How does a protein get a grip on a surface where greasy side chains, flexible lysines and exposed backbone lie side by side? Hydrocarbon favors burial, charges favor water or an opposite charge, and backbone groups need well-aligned hydrogen-bond partners. That is the problem posed by this site on very short patch repair endonuclease, where a strand rich in leucine and isoleucine is bordered by helices and loops.

The target sequence: MADNLTTEQRTKCMSNIRSKWTDQEKKIHSYLKANKIKHQMHPALSGSPDLLLKNTNTAIFLHGCFWHKCPKCYKEPKSNKEYWLPKIENNVKRDRKNVKLLKSEGFLILKVWEHQIKKDFDKVLRKLVKNGI

The starting binder, a nanobody: EVQLVESGGGVVQPGGSLRLSCAASGFTLSDAYNYWYRQAAGIERELIASINTNGKTRYVDSVKGRFTISRDNSENTMYLQMNSLRAEDTGLYYCASFRTGDTDRLDDVESYWGQGTLVTVSS

In silico complex, binder last:
């Protein structure tokens, strides 16, 4: 009977889901800590921003370029449009609602796009520090 | 030159009222997100009230119902009306204005701070 291994596998799976930050989020958190920038990862705010810079009341969204229809990077999918287009449009609609709600609550909003991280992550980190002072 | 100047601080007894003013020059307050922060002894500076570009206001729970933030666009001045003051409201009160350019890019946040005005609530 493999019940002990199944239980351990189930626990590990749930632990991975709940404790998993992306590698990018872990690096951002460590960098902000090292630079003594007051911040909160995954703050309990309307719209679920990925990060709050507390000193400047600035909410940060980390956006995948495809999923959130990045103005620079987005290309309409050439296949499976009936599957992908509604999902992308729903994300964009949700993004607009969330940004509007957070602005009404007094937060500045900045977006960090996937292509910016891939191009020059060190620049993104330096900008986050500067914007958090 | 950009400047925020607070005034209206002073000594008041518990239950009393004060009105703080924050006069802005060098920019238009209604183009920015405007805030009141306070710093009590031994505590980090905390946001207590905000008014956004559309005039929507927000308050932390500890001041809700007692404090009112407002903005007079014709005077380019914002206010904090503080009623039912308590000893724990004692501290330095700062006004602040933050703005950014393109929300779709990681632009610099422009942050401006006043010098602070002292509020002392003592029996």
């Amino acid at each position: 009977m493999a019940d002990n291994l199944t239980t351990e596998q189930r626990t590990k799976c749930m632990s991975n889901i709940r404790s998993k930050w992306t590698d990018q989020e872990k690096k951002i958190h460590s960098y902000l800590k090292a630079n003594k920038i007051k911040h909160q990862m995954h703050p309990a705010l309307s719209g679920s921003p990925d990060l709050l810079l507390k000193n400047t009341n600035t909410a940060i969204f980390l956006h995948g370029c495809f999923w959130h229809k990045c103005p620079k990077c987005y290309k309409e999918p050439k296949s499976n449009k009936e599957y992908w287009l509604p999902k992308i449009e729903n994300n964009v609609k949700r993004d607009r609602k969330n940004v509007k709600l957070l602005k009404s609550e007094g937060f500045l909003i900045l977006k960090v796009w996937e292509h910016q991280i891939k191009k020059d992550f060190d620049k993104v980190l330096r900008k986050l520090v500067k914007n958090g002072i | 030159e950009v400047q925020l100047v607070e005034s209206g601080g002073g000594v008041v007894q518990p239950g009393g009222s004060l009105r703080l003013s924050c006069a802005a020059s060098g920019f238009t307050l209604s183009d920015a997100y405007n805030y009141w922060y306070r710093q009590a002894a031994g505590i980090e500076r905390e946001l207590i009230a905000s008014i956004n570009t559309n005039g929507k206001t927000r308050y932390v729970d500890s001041v809700k119902g007692r404090f009112t933030i407002s903005r007079d666009n014709s005077e380019n001045t914002m206010y904090l009306q503080m009623n039912s003051l308590r000893a724990e409201d004692t501290g330095l009160y700062y006004c602040a204005s933050f703005r950014t350019g393109d929300t779709d890019r990681l632009d610099d946040v422009e942050s401006y701070w006043g010098q602070g005005t002292l509020v002392t609530v003592s029996s």

Every effect on binding described here comes from a computed assessment of a modelled structure, with nothing measured in the lab. Residues are numbered sequentially along each chain, not by an antibody scheme, and CDR1, CDR2 and CDR3 are the nanobody's variable loops. Swaps are always in the binder. Each mutant is built on, and compared with, the best design so far, called the baseline.

What does D102->E/L106->M do in CDR3? The binder's D102 has no steady partner, while its L106 rests against target V112 and the helix residues V124, K127 and L128.

Prediction: The mutant binds worse, and the model cannot place it with confidence. Flexible methionine may fit that largely hydrophobic patch less well than branched leucine, but either swap could be responsible.

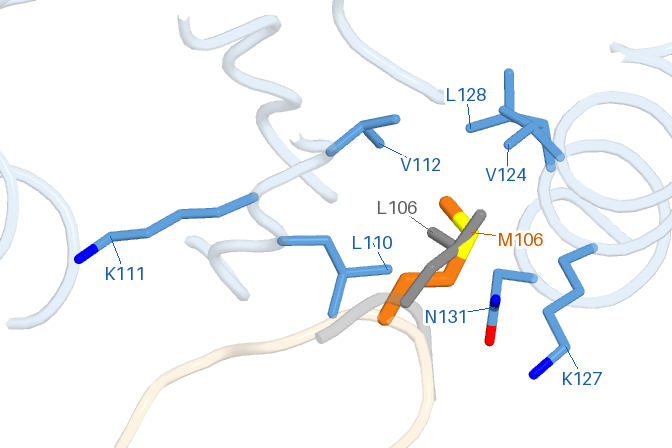
L106->M near target V112, V124, K127 and L128, with the old side chain in gray, the new one in orange and target residues in blue. In every panel, a dashed line is a polar contact in that particular model; the text follows the consensus of the predictions, so the two can differ.

How about N52->E/K56->S, both in CDR2? The binder's N52 hydrogen-bonds to the backbone of target K103, and its K56 only grazes target S104.

Prediction: Binding is worse here too, with no reliable pose to inspect. Asparagine can donate a hydrogen bond to a backbone carbonyl and charged glutamate cannot, which is one possible cause alongside the loss of the lysine.

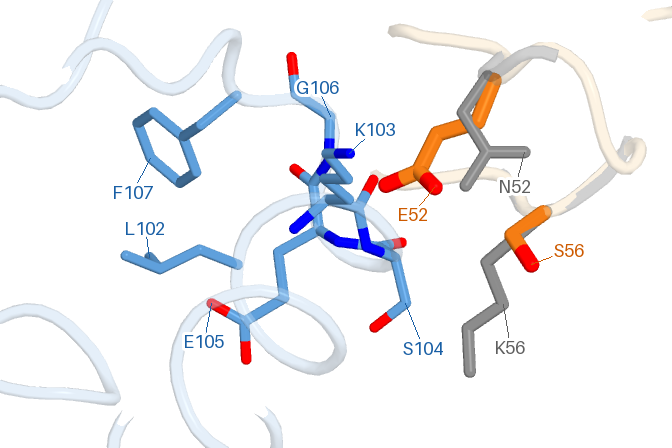
N52->E/K56->S laid onto the baseline pose, beside target K103, S104 and E105.

What if N52->E comes with a CDR3 swap, as N52->E/T100->I? Besides the asparagine that reaches the backbone of target K103, this replaces a threonine lying on target strand residues L108 and L110.

Prediction: This pair also binds worse, and its position on the target is uncertain. Isoleucine looks like a natural partner for leucines, so suspicion falls on the recurring glutamate, although neither swap is tested alone.

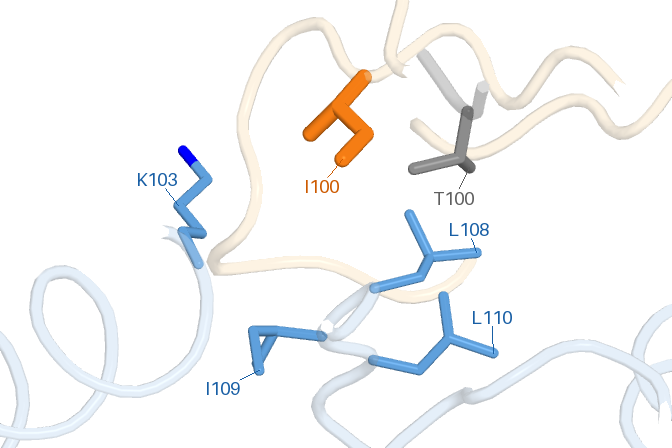
T100->I against target L108, I109 and L110.

What happens with the larger aromatics of Y35->W/N52->F? In CDR1, Y35 makes only glancing contact with target L108, while N52 has its hydrogen bond to the backbone of target K103.

Prediction: The nanobody binds worse, and no convincing complex emerges. Phenylalanine cannot make the asparagine's hydrogen bond, and either new ring may need more room than the interface offers.

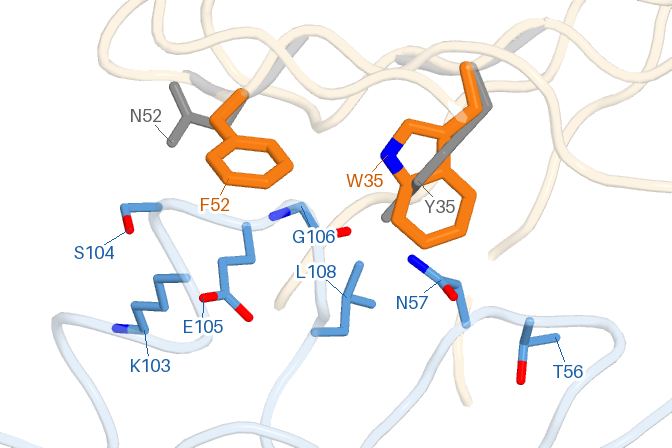
Y35->W/N52->F overlaid on the baseline pose, with target T56, N57, K103 and L108.

How does the same tryptophan fare in Y35->W/F98->L? The binder's Y35 brushes target L108, and F98 in CDR3 sits against both target T56 and L108.

Prediction: It binds worse than the baseline, again without a trustworthy pose. Leucine stays hydrophobic but lacks the broad face of phenylalanine, which may matter. The tryptophan, shared with the previous mutant, is an equally plausible cause.

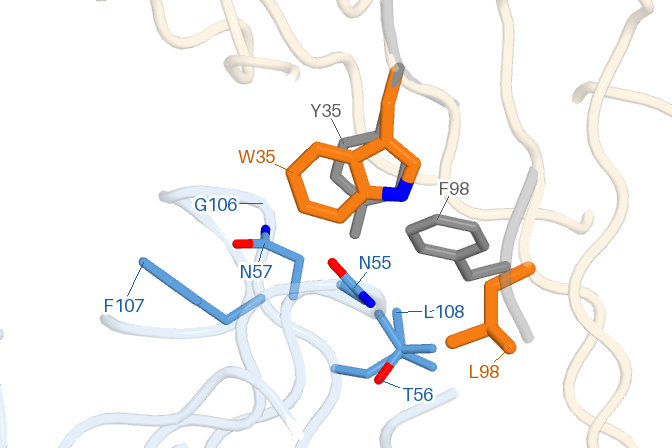
Y35->W/F98->L superimposed on the baseline pose near target T56, N57 and L108.

What comes of Y33->K/R58->N? The ring of Y33 in CDR1 lies against target F107 and L108, whereas R58 in CDR2 just reaches target E105.

Prediction: The mutant binds worse and has no well-defined placement. Trading an aromatic ring for a charged chain beside hydrophobic residues seems the likelier cost, though removing a positive charge near a target glutamate could contribute.

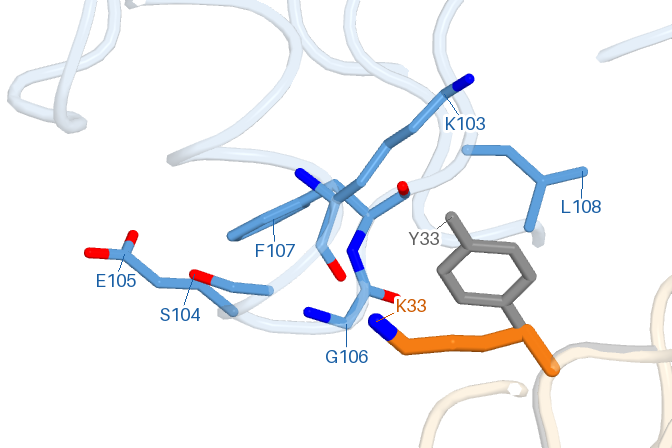
Y33->K laid onto the baseline pose, next to target G106, F107 and L108.

What about moving aromatic bulk along CDR3 with F98->T/D108->W? The binder's F98 covers target T56 and L108, and its D108 makes no lasting contact.

Prediction: Binding comes out worse, and the geometry of the complex is unresolved. Small, polar threonine probably cannot replace the phenylalanine's packing, and nothing shows that the tryptophan finds a surface of its own.

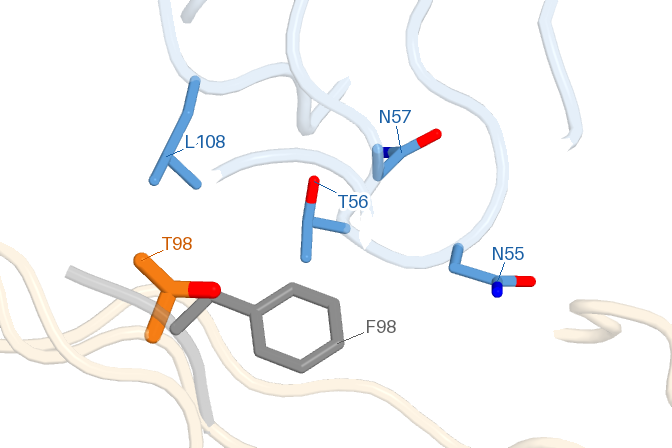
F98->T overlaid on the baseline pose, with target N55, T56 and L108.

What does the single swap V109->S do? This CDR3 valine nestles against target L110 and N131.

Prediction: With serine, the nanobody binds worse. There is no dependable pose, but this time the effect belongs to one position. A small hydroxyl side chain presumably covers the target leucine poorly and costs more to pull out of water.

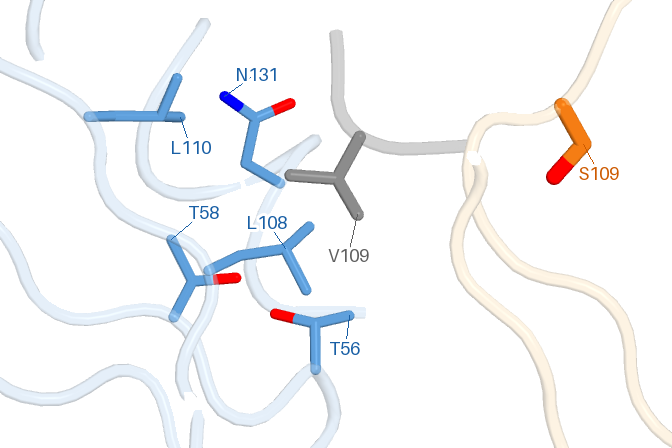
V109->S placed on the baseline pose near target L108, L110 and N131.

Does A32->Y/T103->N, at the fringe of the interface, make a difference? A32 in CDR1 has no steady contact, and T103 in CDR3 only skims target K111.

Prediction: This mutant binds better and becomes the baseline, so both swaps carry forward. The new residues touch the target no more than the old ones did. Elsewhere, binder T100 gains a hydrogen bond to the backbone of target I109, binder D104 packs against that same isoleucine, and binder D107 forms a salt bridge with target K127, while binder L106 loses target V112. One or both swaps may act indirectly, by changing how CDR3 sits along the strand.

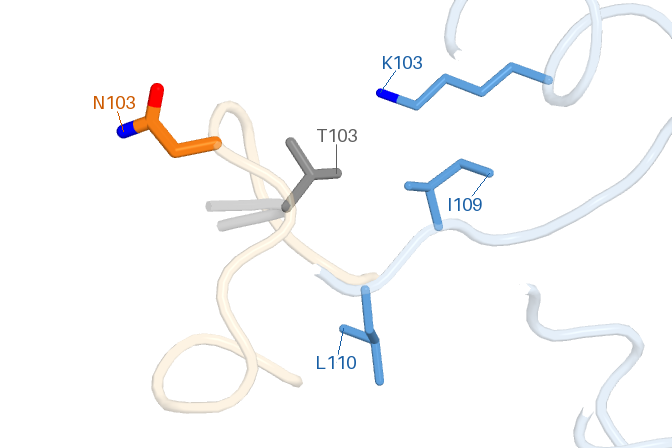
T103->N with target K103, I109 and L110.

How does CDR3 respond to D104->T/R105->S? The binder's D104 forms a salt bridge with target K103, leans on target I109 and makes a backbone-to-backbone hydrogen bond with target K111. Its neighbor R105 lightly touches target L110 and K111.

Prediction: The uncharged pair binds worse. T104 keeps the backbone bond and packs against target I109 and K111, and S105 hydrogen-bonds to target Q116. Other contacts appear too, including framework Y37 against target I133. The salt bridge is gone, however, and its loss may outweigh these additions.

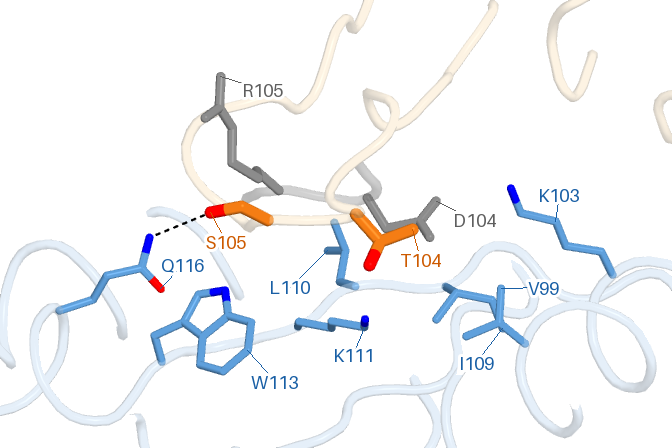
D104->T/R105->S among target K103, I109, K111 and Q116.

What is the effect of S111->D? This serine, near the end of CDR3, has only a passing contact with target K130.

Prediction: The mutant binds far worse and cannot be placed reliably. The contacts do not explain this, since an aspartate near a lysine would ordinarily look favorable.

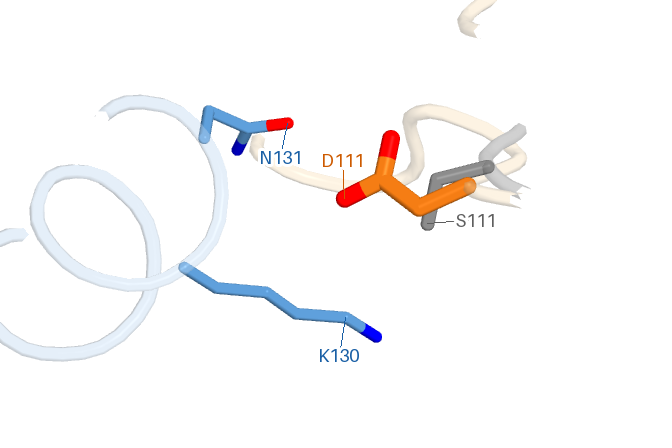
S111->D laid onto the baseline pose, beside target K130 and N131.

Where does K56->R/L106->H lead? The binder's K56 now packs against target S104 and hydrogen-bonds to its backbone, and the binder's L106 rests on target V124 and K127.

Prediction: Binding is about the same, and the baseline stays. R56 keeps the lysine's contacts, while H106 packs against and hydrogen-bonds to target Q116, with a backbone hydrogen bond to target K127. The pose shifts, so that binder Y35 trades target T56 for N57 and G106, and binder Y33 loses a hydrogen bond to the backbone of target F107. The gains and losses seem to cancel.

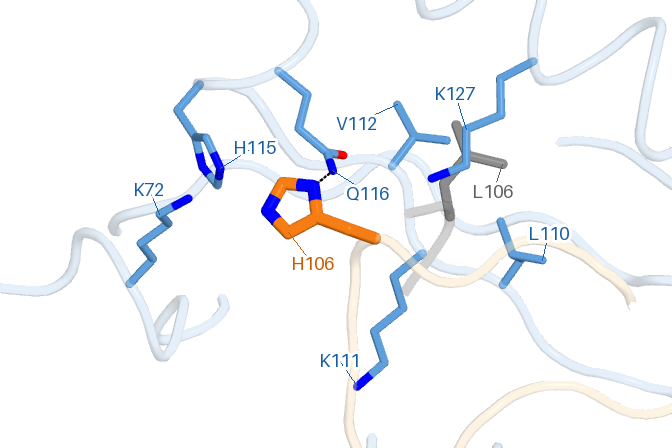
L106->H with target V112, H115, Q116 and K127.

What does Y33->R do by itself? In the baseline, this tyrosine lies on target F107 and L108 and hydrogen-bonds to the F107 backbone.

Prediction: Arginine makes the nanobody bind worse, leaving no credible pose. Together with the earlier lysine mutant, this suggests that a long, positively charged chain is a poor substitute for a flat ring with a polar tip.

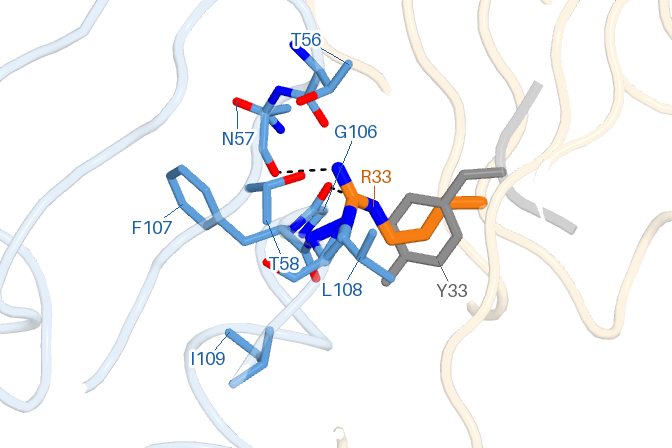
Y33->R near target G106, F107 and L108.

And what of Y33->N/L106->I, which adds no charge? It replaces the same tyrosine on target F107 and L108, along with the leucine on target V124 and K127.

Prediction: This version also binds worse, and the model settles on no clear arrangement. Asparagine can hydrogen-bond but lacks the ring's reach and surface, which fits the other swaps at position 33. Isoleucine's different branching may add to the cost.

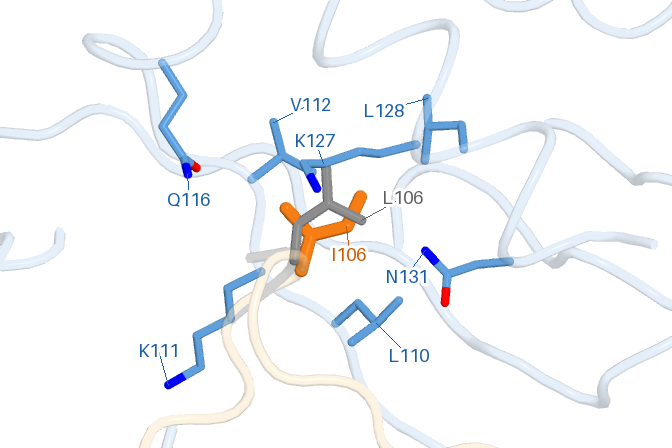
L106->I beside target L110, V112, K127 and L128.

What happens with D104->Y? The aspartate holds a salt bridge to target K103, contact with target I109 and a backbone pairing with target K111.

Prediction: The tyrosine mutant binds far better and is the new baseline. Y104 keeps the backbone pairing, hydrogen-bonds to target K103 and spreads across target V99, K103, I109, L110 and K111. In CDR2, K56 and R58 gain packing against target G106, and R58 against target F107 as well. The ring probably helps by covering hydrophobic surface while still giving the lysine a polar partner.

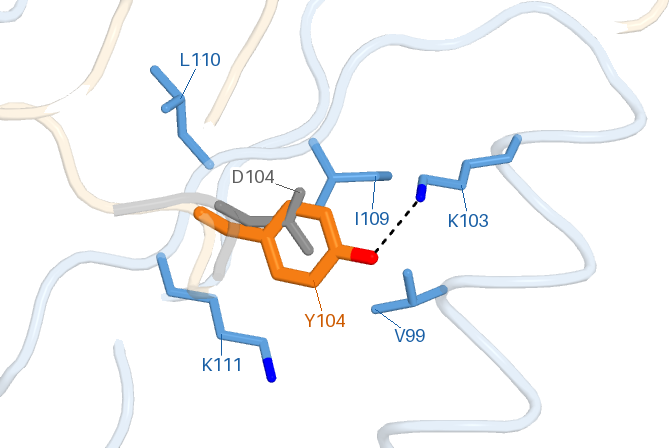
D104->Y among target V99, K103, I109, L110 and K111.

How does N52->H/Y104->Q compare? The binder's N52 bonds to the backbone of target K103 and touches target G106, while its Y104 spans the target's helix residues V99 and K103 and the strand from I109 to K111.

Prediction: Binding is far worse. H52 keeps the asparagine's contacts and also presses on target K103. Q104 holds the strand but loses target V99 and K103, and binder T100 loses its bond to the backbone of target I109. Losing the ring is a plausible cause, as is the extra bulk at position 52.

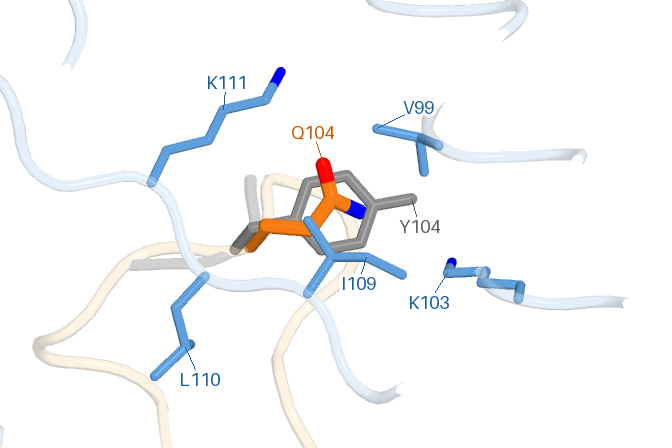
Y104->Q with target V99, K103, I109 and K111.

What about N52->S/Y104->D at the same positions? This shortens the asparagine that meets target K103 and G106, and returns aspartate in place of the tyrosine lying across the target's helix and strand.

Prediction: The mutant binds better, and both swaps pass into the baseline. S52 only grazes target K103 and G106, and D104 regains its salt bridge while covering less surface. Binder F98 picks up target G132 and I133, and binder V109 trades target L110 for I133.

This design differs only by N52->S from the earlier D104 baseline, which it outranks, so the serine earns the credit in that comparison. Its own contacts do not explain the gain, but a smaller residue may let the nanobody seat differently. Nothing here shows that aspartate beats tyrosine, because S52 is never combined with Y104.

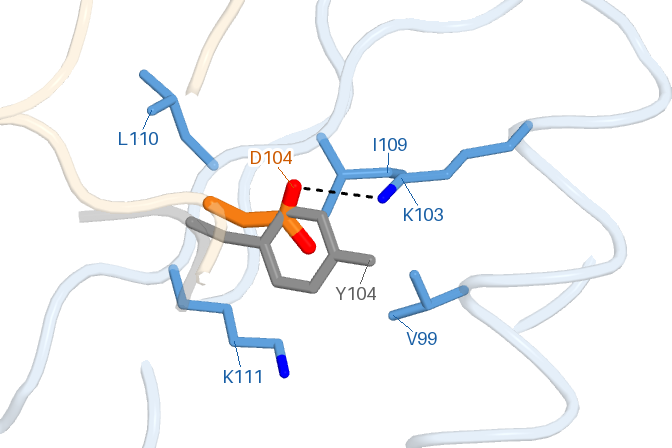
Y104->D beside target V99, K103, I109 and K111.

What follows from N54->F/N103->G? N54 in CDR2 has no steady partner, and N103 in CDR3 makes only faint contact with target K111.

Prediction: The pair binds far worse, and neither swap is kept. F54 packs against target K103 and S104, and G103 remains marginal. Although binder D107 gains a hydrogen bond to target Q116, binder F98 loses target G132 and I133, and binder T100 loses its bond to the backbone of target I109. Glycine may loosen CDR3, or the new ring may nudge the nanobody out of position.

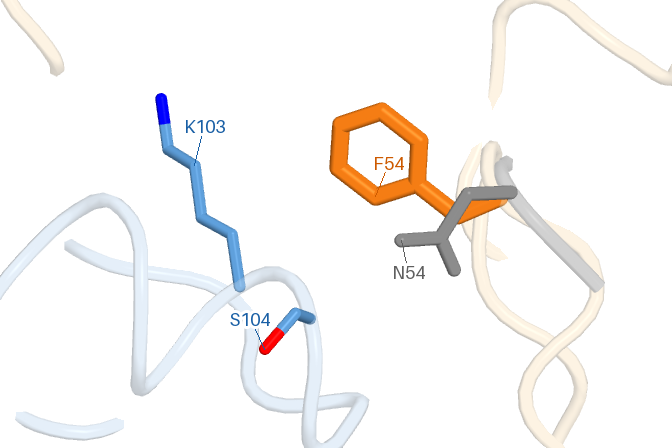
N54->F next to target K103 and S104.

The best design overall carries A32->Y/N52->S/T103->N relative to the start. It is predicted to bind far better than the starting nanobody, and its interface is modelled with confidence.

Its sequence: EVQLVESGGGVVQPGGSLRLSCAASGFTLSDYYNYWYRQAAGIERELIASISTNGKTRYVDSVKGRFTISRDNSENTMYLQMNSLRAEDTGLYYCASFRTGDNDRLDDVESYWGQGTLVTVSS

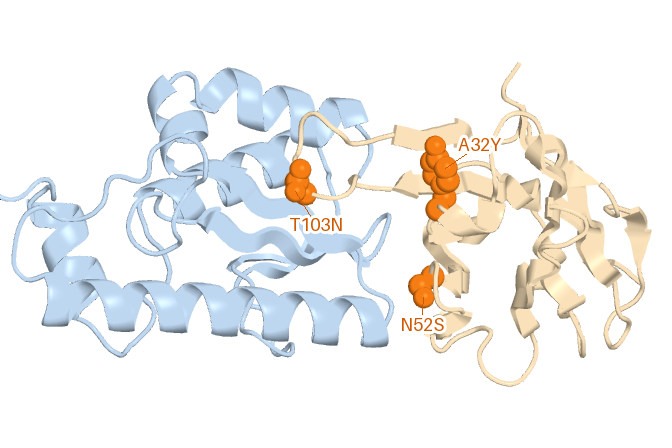
The whole final complex, with the target in pale blue, the binder in pale orange and side chains that differ from the start as orange spheres.

So what does this target want from a binder? The predictions favor a CDR3 that lies along the target strand from L108 to K111, with binder T100 and position 104 hydrogen-bonding to its backbone. Position 104 does best with a side chain that also engages target K103. Aspartate supplies a salt bridge, and tyrosine, which adds broad packing, is predicted to bind far better in the direct comparison.

Around that core, the favored designs keep aromatic rings at binder Y33 and F98 and a hydrophobic V109. Leucine at binder position 106 covers the target helix at V124, K127 and L128, although histidine is tolerated alongside K56->R, and binder D107 pairs with target K127. The binder's Y35, Y37 and R58 add hydrogen bonds to the target backbone. At the edges, the predictions favor a small serine at binder position 52 and the Y32/N103 pair, even though these residues hardly touch the target.

The clearest things to avoid in the binder are arginine at 33, serine at 109 and aspartate at 111. Larger residues at 52, nonaromatic ones at 98 and the F54/G103 combination also look unfavorable, though that evidence comes only from paired swaps.